# Reshaping an antibody against a HalOD1 domain

The antibody Fv studied here covers a patch of β-strands on the HalOD1 output domain-containing protein from Halomicrobium. Small nonpolar side chains lie in the middle of this surface, acidic ones line its rim, and the end of a helix sits to one side.

Target sequence: MGDDTVVQRVIEALAEADGVDPLELDRPLYEAIETDALEALAEHDGEWALQFTVDGHVVAVDGGDEVTVEVA

Starting antibody: VH: EVKLEESGGGLVQPGGSMKLSCVASGFVFSMYDMNWVRQSPEKGLEWVAEIENKNYNYGTHYAESVKGRFTISRDDSKSSVYLQMNNLRPEDTGIYYCTRVFPGILRYWGQGTLVTVSA VL: DIVLTQSPASLAVSLGQRATISCRASESVSDSGINYLNWFQQKPGQPPKLLIYSASNLESGVPARFSGSGSGTDFSLNIHPMEEDDIAMYFCQQSNTYPRTFGGGTKLEIK

Structure prediction before any mutation:
């Protein structure tokens, strides 16, 4: 696990896309999706995918051998 | 790591047929739209076809220049997208790229496969 | 079909200076506050590489010296400072309507 939870990775991807400090994005992400549920899903061993929107971005999280995050 | 590998290109005579394949890895394939884009010196980059993901019932879109001659398809169990090309013309000559699309963004591209249509 | 017109067709810029590439669309490529206009770089023997999406969003892993601006029908790609690695073809591309279309490209060179 280490320092990069799936929620942290989403926040960092959004911050990079917008050129802002990751700390400015905690509240908008919490308002867009249940972050505890996302963290629980990321612990699941099966293959899964989730897409949602926040602040005009689409976030895609793919689960499987590795969890991946993509923002657009 | 997202990877896209095209195959199936080559030399074909006008009026012939050819099927291109693209094998994908590094993402949950069924959740993404896939495109074919071609490139030639004469026409530059030209979008060819799109097949939507499972959630949109695999809907298809074609450039007018290929409609009725080309068919895009996919097999999610093989993480593959295909382009069946029939009644090929010299103007179909070019490098054909498979691309993975996410909200209108052609983010990931394969290396391309060359199709040459010449008498 | 939305026609994308790039200018100039070729551009030579001194190292460290600013390169500006223009893309004009025949119809708006903006819808509901989103600009469906993207910028690509292509080097010989390689596929296009995404640089900027939605007019101004920097793609992950792309250097901050690349930036995009514009809305509606008029868009620009800026490179500052110009580096040798930036010698390439550059294309704009729209996804607002089918068919998706590309600009004719701009060749960028070192002066």
């Amino acid at each position: 696990m280490g320092d990069d939870t799936v929620v942290q990775r989403v926040i960092e991807a959004l911050a990079e896309a917008d050129g802002v400090d990751p700390l400015e994005l905690d509240r908008p992400l919490y308002e867009a999706i249940e972050t505890d549920a996302l963290e629980a899903l990321a612990e699941h061993d099966g293959e899964w995918a989730l897409q949602f929107t926040v602040d005009g971005h689409v976030v895609a999280v793919d689960g499987g051998d590795e969890v991946t995050v993509e923002v657009a | 790591e997202v990877k896209l590998e095209e195959s199936g290109g080559g030399l074909v005579q006008p009026g012939g047929s050819m099927k291109l394949s693209c094998v994908a890895s590094g993402f949950v394939f069924s959740m993404y739209d896939m495109n074919w884009v071609r490139q030639s010196p004469e026409k530059g980059l030209e979008w060819v076809a799109e097949i939507e993901n499972k959630n949109y019932n695999y809907g298809t879109h074609y450039a007018e220049s290929v409609k009725g001659r080309f068919t895009i398809s996919r097999d999610d169990s093989k993480s593959s997208v295909y382009l069946q090309m029939n009644n090929l013309r010299p103007e179909d000559t070019g490098i054909y790229y498979c691309t993975r699309v996410f909200p209108g963004i052609l983010r990931y591209w394969g290396q391309g496969t060359l199709v040459t249509v010449s008498a | 079909d939305i026609v994308l017109t790039q200018s100039p067709a070729s551009l030579a810029v001194s190292l460290g200076q600013r390169a500006t590439i223009s893309c004009r669309a025949s119809e708006s490529v903006s819808d509901s506050g989103i600009n469906y206009l993207n910028w690509f770089q292509q080097k010989p023997g390689q596929p296009p590489k995404l640089l900027i999406y939605s007019a101004s969003n920097l793609e992950s892993g792309v250097p901050a010296r690349f930036s995009g601006s514009g809305s509606g029908t008029d868009f620009s790609l800026n490179i500052h400072p110009m580096e040798e690695d930036d010698i390439a073809m550059y294309f704009c591309q729209q996804s607002n309507t089918y068919p998706r279309t590309f600009g004719g490209g701009t060749k960028l060179e070192i002066k």

Numbering runs sequentially along each chain. Antibody residues are marked heavy or light, and unmarked residues belong to the target. All structures and outcomes here are computed predictions about the interface, with nothing measured.

At the start, heavy F102 in CDR-H3 lies across Q51, V58, A60 and A72, while heavy R100 and heavy R107 form salt bridges with E70. In CDR-H1, heavy V28 and heavy Y32 hold D62. Light Y53 rests on A72, and light S60 hydrogen-bonds to E16.

## Mutant 1

Heavy V28→L + heavy Y32→G + heavy F102→S + heavy Y108→F makes binding far less likely, by the model. Glycine removes the ring and hydroxyl that met D62, and serine is too small to cover the strands as phenylalanine did. Either loss could matter, but the mutant cannot be placed reliably on the target, so its contacts are unknown. The starting antibody remains the working design.

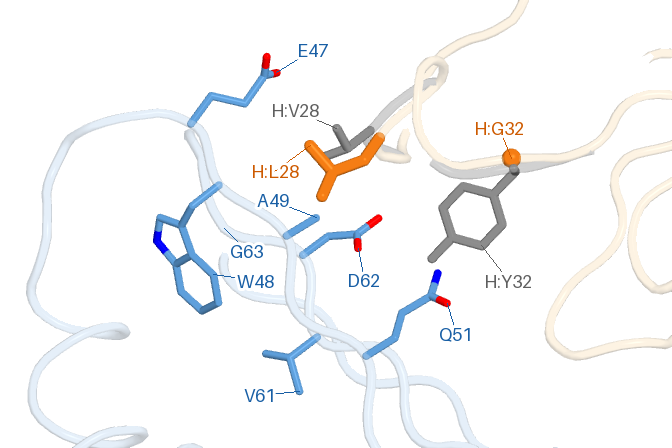
Heavy V28→L and heavy Y32→G are overlaid on the earlier pose near E47, A49 and D62, with old side chains gray, new ones orange and target residues blue. In every panel, a dashed line is a polar contact in that particular model; a bond that most other predictions lack is treated as absent in the text.

## Mutant 2

With heavy F27→W + heavy Y32→W + heavy F102→L + light Y53→F, the model finds the antibody less likely to bind. Its position on the target is uncertain. Although the substitutions look conservative, tryptophan lacks the hydroxyl that heavy Y32 can offer D62, and leucine lacks the flat face of heavy F102. Hydrophobic character alone may not be enough.

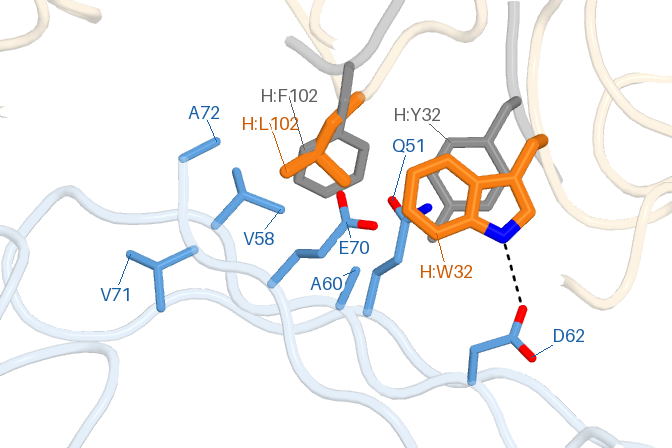
Heavy F102→L and heavy Y32→W appear with Q51, V58, A60 and D62.

## Mutant 3

Heavy F27→K + heavy Y32→Q + heavy P103→M + heavy R107→Y sharply lowers the predicted chance of binding. Heavy R107 lay against E70, paired with its charge and hydrogen-bonded to the V71 backbone, a combination that neutral tyrosine cannot reproduce. The proline resting on V58 and A72 also goes, as does the ring against D62. No dependable structure emerges to separate these effects.

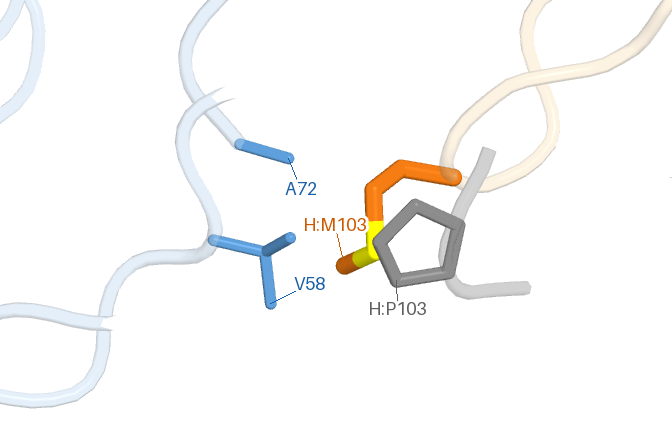
Heavy P103→M is shown beside V58 and A72.

## Mutant 4

Heavy K54→I + heavy V101→E is more likely to bind, according to the model, and becomes the working design. Neither position, in CDR-H2 and CDR-H3 respectively, holds a steady contact before or after, so direct contacts do not explain the gain. An effect on loop shape is one possibility.

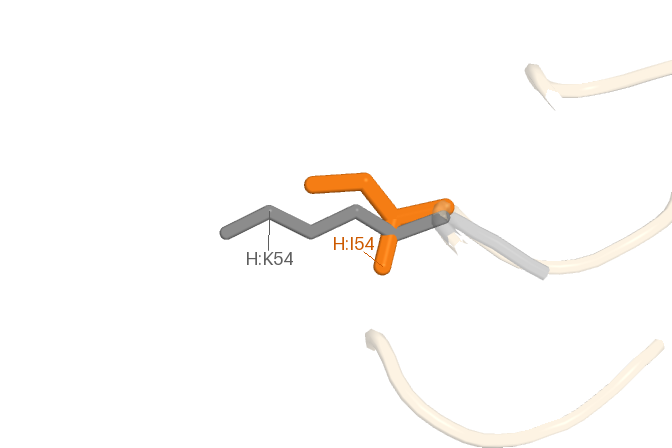
Heavy K54→I is shown with no target residue near enough to draw.

## Mutant 5

The model rates heavy Y32→F + heavy F102→E + heavy Y108→V + light N57→S much less likely to bind than the working design. It finds no reliable arrangement for the pair. Glutamate at heavy 102 would bring a negative charge onto nonpolar V58 and A60, close to acidic E70. Hydrogen bonds from heavy Y32 to D62 and from light N57 to the A17 backbone are also at risk.

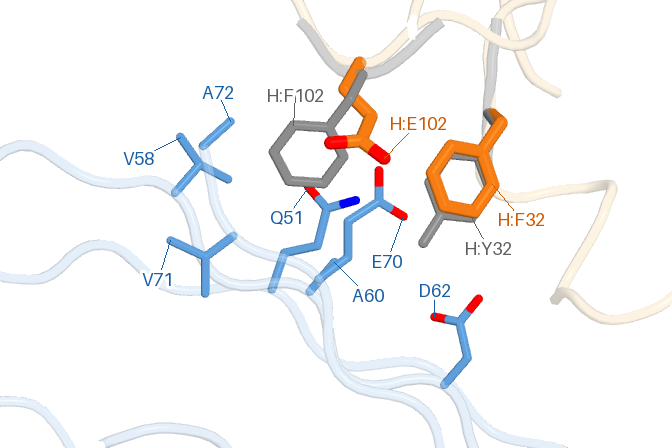
Heavy F102→E and heavy Y32→F are laid onto the earlier pose beside V58, A60, D62 and E70.

## Mutant 6

Heavy P103→A + light N57→R + light L58→M + light S60→N raises the modelled likelihood of binding, and all four substitutions are carried forward. In CDR-L2, light N57 bonded only to the A17 backbone. The longer, positive light R57 forms a salt bridge with D18, lies against H57 and hydrogen-bonds to the backbones of G56 and A72.

Light M58 gains a backbone-to-backbone bond with A17. Light N60 trades a hydrogen bond to E16 for packing, while the backbone of light G61 picks up a bond to that glutamate. Heavy A103 only grazes A72, but heavy F102 regains contact with Q51 and heavy I105 with A72. The arginine looks well suited to this acidic edge, though its contribution is not isolated.

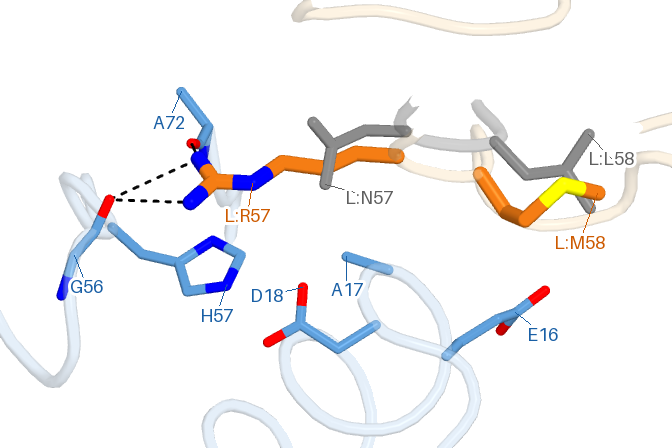
Light N57→R and light L58→M are drawn with A17, D18, G56, H57 and A72.

## Mutant 7

After heavy G26→T + heavy V28→R + heavy F102→Y + heavy R107→A, binding is predicted to be far less likely. Alanine cannot keep the salt bridge from heavy R107 to E70. Arginine may be too large where heavy V28 nestled against E47, A49 and D62, and tyrosine brings a hydroxyl to a largely nonpolar patch. These remain inferences, since the mutant has no trustworthy placement.

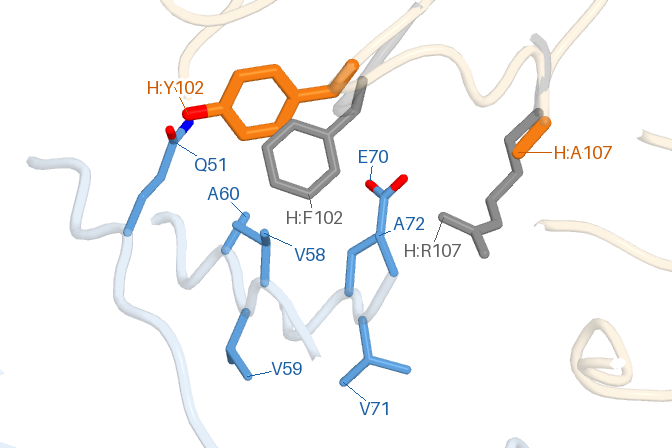
Heavy F102→Y and heavy R107→A are superimposed on the earlier pose near V58, A60, E70 and V71.

## Mutant 8

Heavy F102→H + light E59→Y leaves the antibody much less likely to bind in the model. Its new contacts cannot be assigned with confidence. Light E59 only brushed E16, whereas heavy F102 covered the middle of the site, so suspicion falls mainly on the smaller, more polar histidine ring.

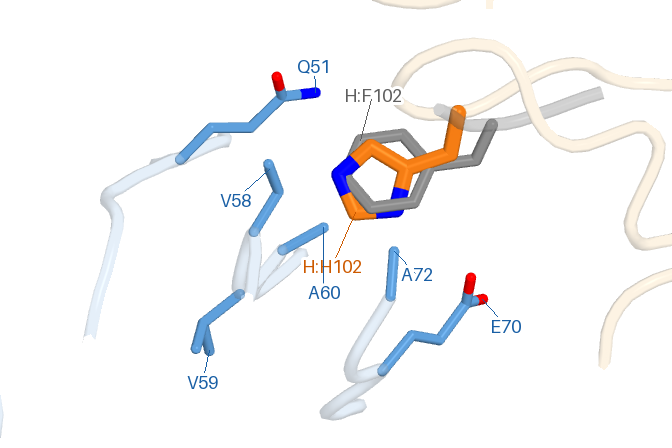
Heavy F102→H appears among Q51, V58, A60, E70 and A72.

## Mutant 9

For heavy F27→V + heavy V28→I + heavy F102→V + light R57→D, the computed chance of binding drops steeply. Aspartate would face D18 with a like charge where arginine made a salt bridge, and valine has much less reach than heavy F102. Both are plausible causes, but the model settles on no clear complex.

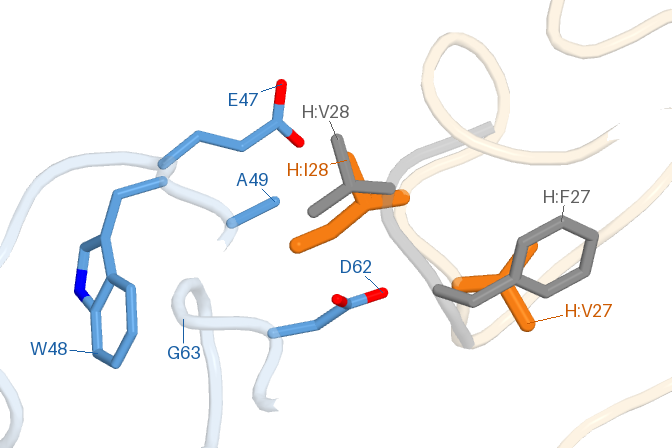
Heavy V28→I and heavy F27→V are placed on the earlier pose beside E47, A49 and D62.

## Mutant 10

Heavy F27→N + heavy I105→H + heavy R107→H + light Y53→V is far less likely to bind, by the model. Heavy I105 and light Y53 both pressed on A72, and heavy R107 held E70 and V71, while heavy F27 scarcely reached D62. The grip on the target's last strand probably suffers, although the mutant's geometry is unresolved.

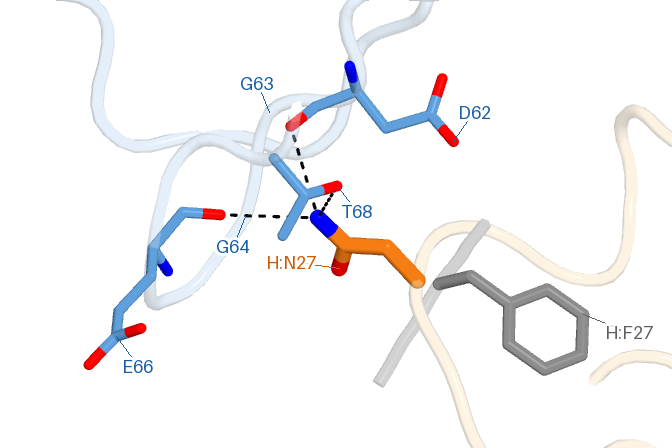
Heavy F27→N is shown near D62, G63, E66 and T68.

## Mutant 11

Heavy R100→H + light R100→Y leaves the predicted likelihood of binding about the same, and the pair is not kept. Histidine replaces the salt bridge to E70 with a hydrogen bond, while light position 100, in CDR-L3, makes no steady contact in either form. Elsewhere, light R57 gains packing against A17 and heavy M31 loses A49. A salt bridge from heavy 100 seems dispensable, perhaps because heavy R107 already pairs with E70.

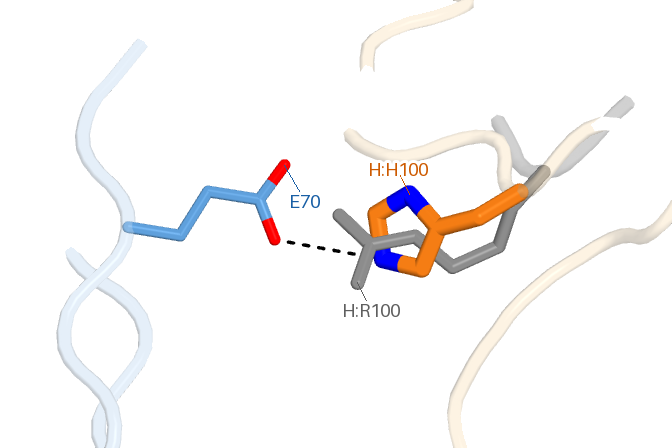
Heavy R100→H is drawn next to E70.

## Mutant 12

With heavy Y56→D + heavy R100→H + light S30→L + light E59→N, the model finds binding more likely, and this becomes the working design. Heavy H100 again hydrogen-bonds to E70, and the other three new residues make no steady contact. New hydrogen bonds join the heavy G26 backbone to T68 and light Y53 to the V71 backbone. Once more, light R57 gains A17 and heavy M31 loses A49.

Because the same histidine brought no gain in mutant 11, its companions may be responsible. Light N59, for example, removes a negative charge near E16, which could ease repulsion.

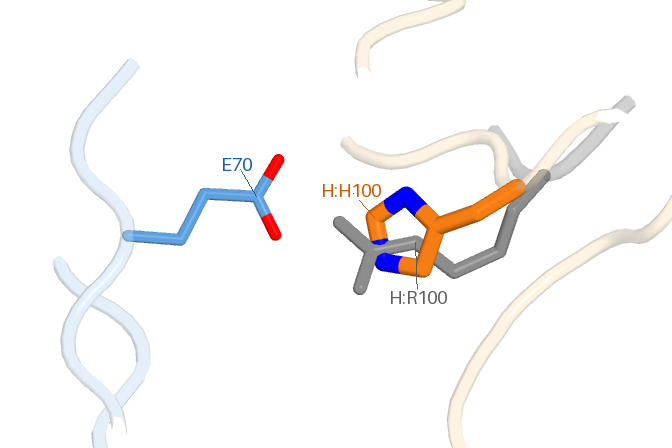
The close-up shows heavy R100→H with E70.

## Mutant 13

Heavy F102→W + heavy Y108→R + light Y53→M + light M58→T greatly reduces the modelled chance of binding. Tryptophan spreads farther across the strands and hydrogen-bonds to Q51, and heavy R108 adds a salt bridge to E70. However, heavy H100 loses its bond to E70, heavy G26 loses T68 and heavy I105 leaves A72. Light M53 lacks the tyrosine's bond to V71, and light T58 keeps its backbone bond to A17 but not the packing. The added contacts apparently come at the expense of the surrounding fit.

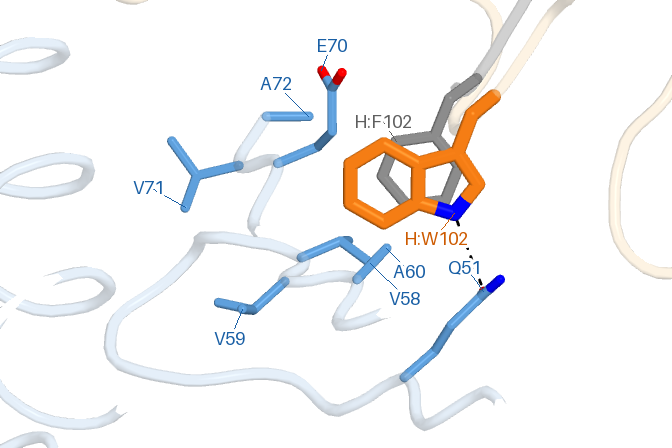
Heavy F102→W is shown with Q51, V58, V59, A60, E70, V71 and A72.

## Mutant 14

Heavy H100→R + light R57→N + light M58→L + light N60→S, each a return to the starting residue, is less likely to bind by the model. Heavy R100 recovers its salt bridge to E70, but light N57 only skims A17, D18 and H57, and light L58 loses the backbone bond to A17. Backbone bonds from heavy E1 to E66 and heavy G26 to T68 also disappear. Since the exchange at heavy 100 looked neutral in mutant 11, the result points to the CDR-L2 residues as a group.

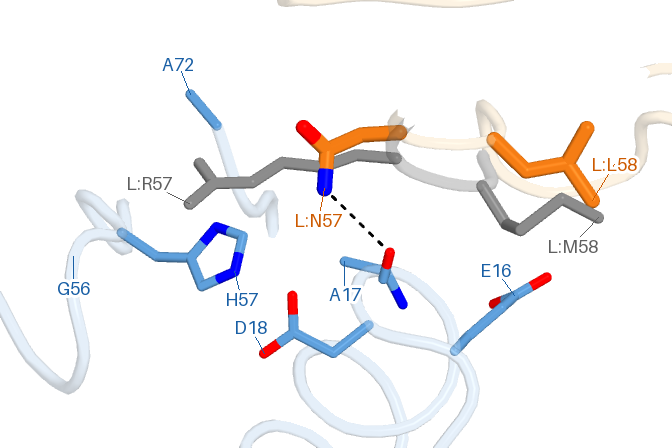
Light R57→N and light M58→L appear beside E16, A17, D18 and H57.

## Mutant 15

The model judges heavy F102→A + heavy R107→I + heavy Y108→K + light Y53→Q far less likely to bind. The substitutions strip away the central ring, the arginine paired with E70 and the tyrosine against A72. A lysine near E70 evidently does not compensate, though there is no credible structure to inspect.

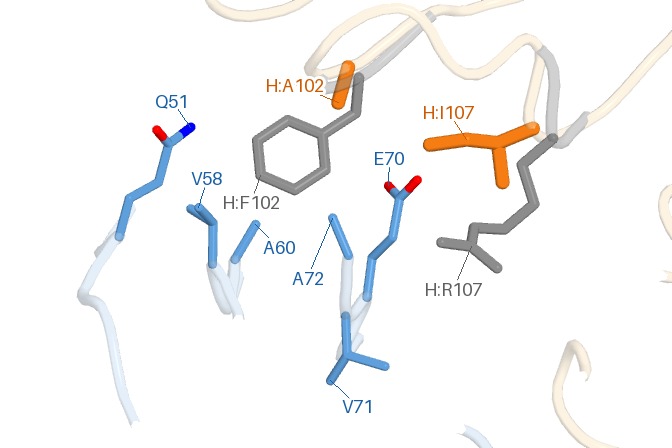
Heavy F102→A and heavy R107→I are overlaid on the earlier pose with V58, A60, E70 and A72.

## The resulting design

The best design is mutant 12, which also carries the substitutions of mutants 4 and 6. It is predicted to be far more likely to bind than the starting antibody, and its interface is modelled with moderate confidence.

Final antibody: VH: EVKLEESGGGLVQPGGSMKLSCVASGFVFSMYDMNWVRQSPEKGLEWVAEIENINDNYGTHYAESVKGRFTISRDDSKSSVYLQMNNLRPEDTGIYYCTHEFAGILRYWGQGTLVTVSA VL: DIVLTQSPASLAVSLGQRATISCRASESVLDSGINYLNWFQQKPGQPPKLLIYSASRMNNGVPARFSGSGSGTDFSLNIHPMEEDDIAMYFCQQSNTYPRTFGGGTKLEIK

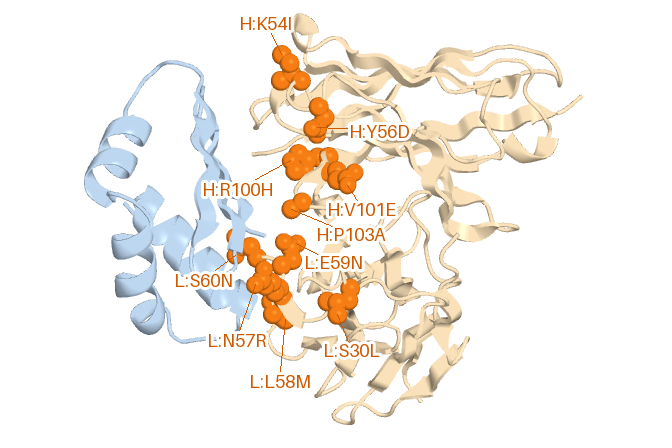
The whole complex shows the target in pale blue and the antibody in pale orange, with side chains that differ from the start as orange spheres.

## What this target wants

At the centre, the predictions favor phenylalanine at heavy 102, lying over V58 and A60. Along the last strand, they favor arginine at heavy 107 for E70, with nonpolar heavy I105 and aromatic light Y53 against A72. Heavy 100 can meet E70 with either histidine or arginine. Around D62, compact heavy V28 and hydrogen-bonding heavy Y32 are retained. At the helix end, the preferred combination is a long, positive light R57 reaching D18 and light M58 lying against A17.

Substitutions always came in groups, so these individual preferences are inferred. Still, every mutant that replaces heavy F102 fares worse, even with another aromatic ring, as does every one that replaces heavy V28, heavy Y32, heavy R107 or light Y53. The predictions favor preserving that core, keeping acidic side chains from directly facing D18 or E70, and seeking gains in CDR-L2 and at loop positions just outside the contact surface.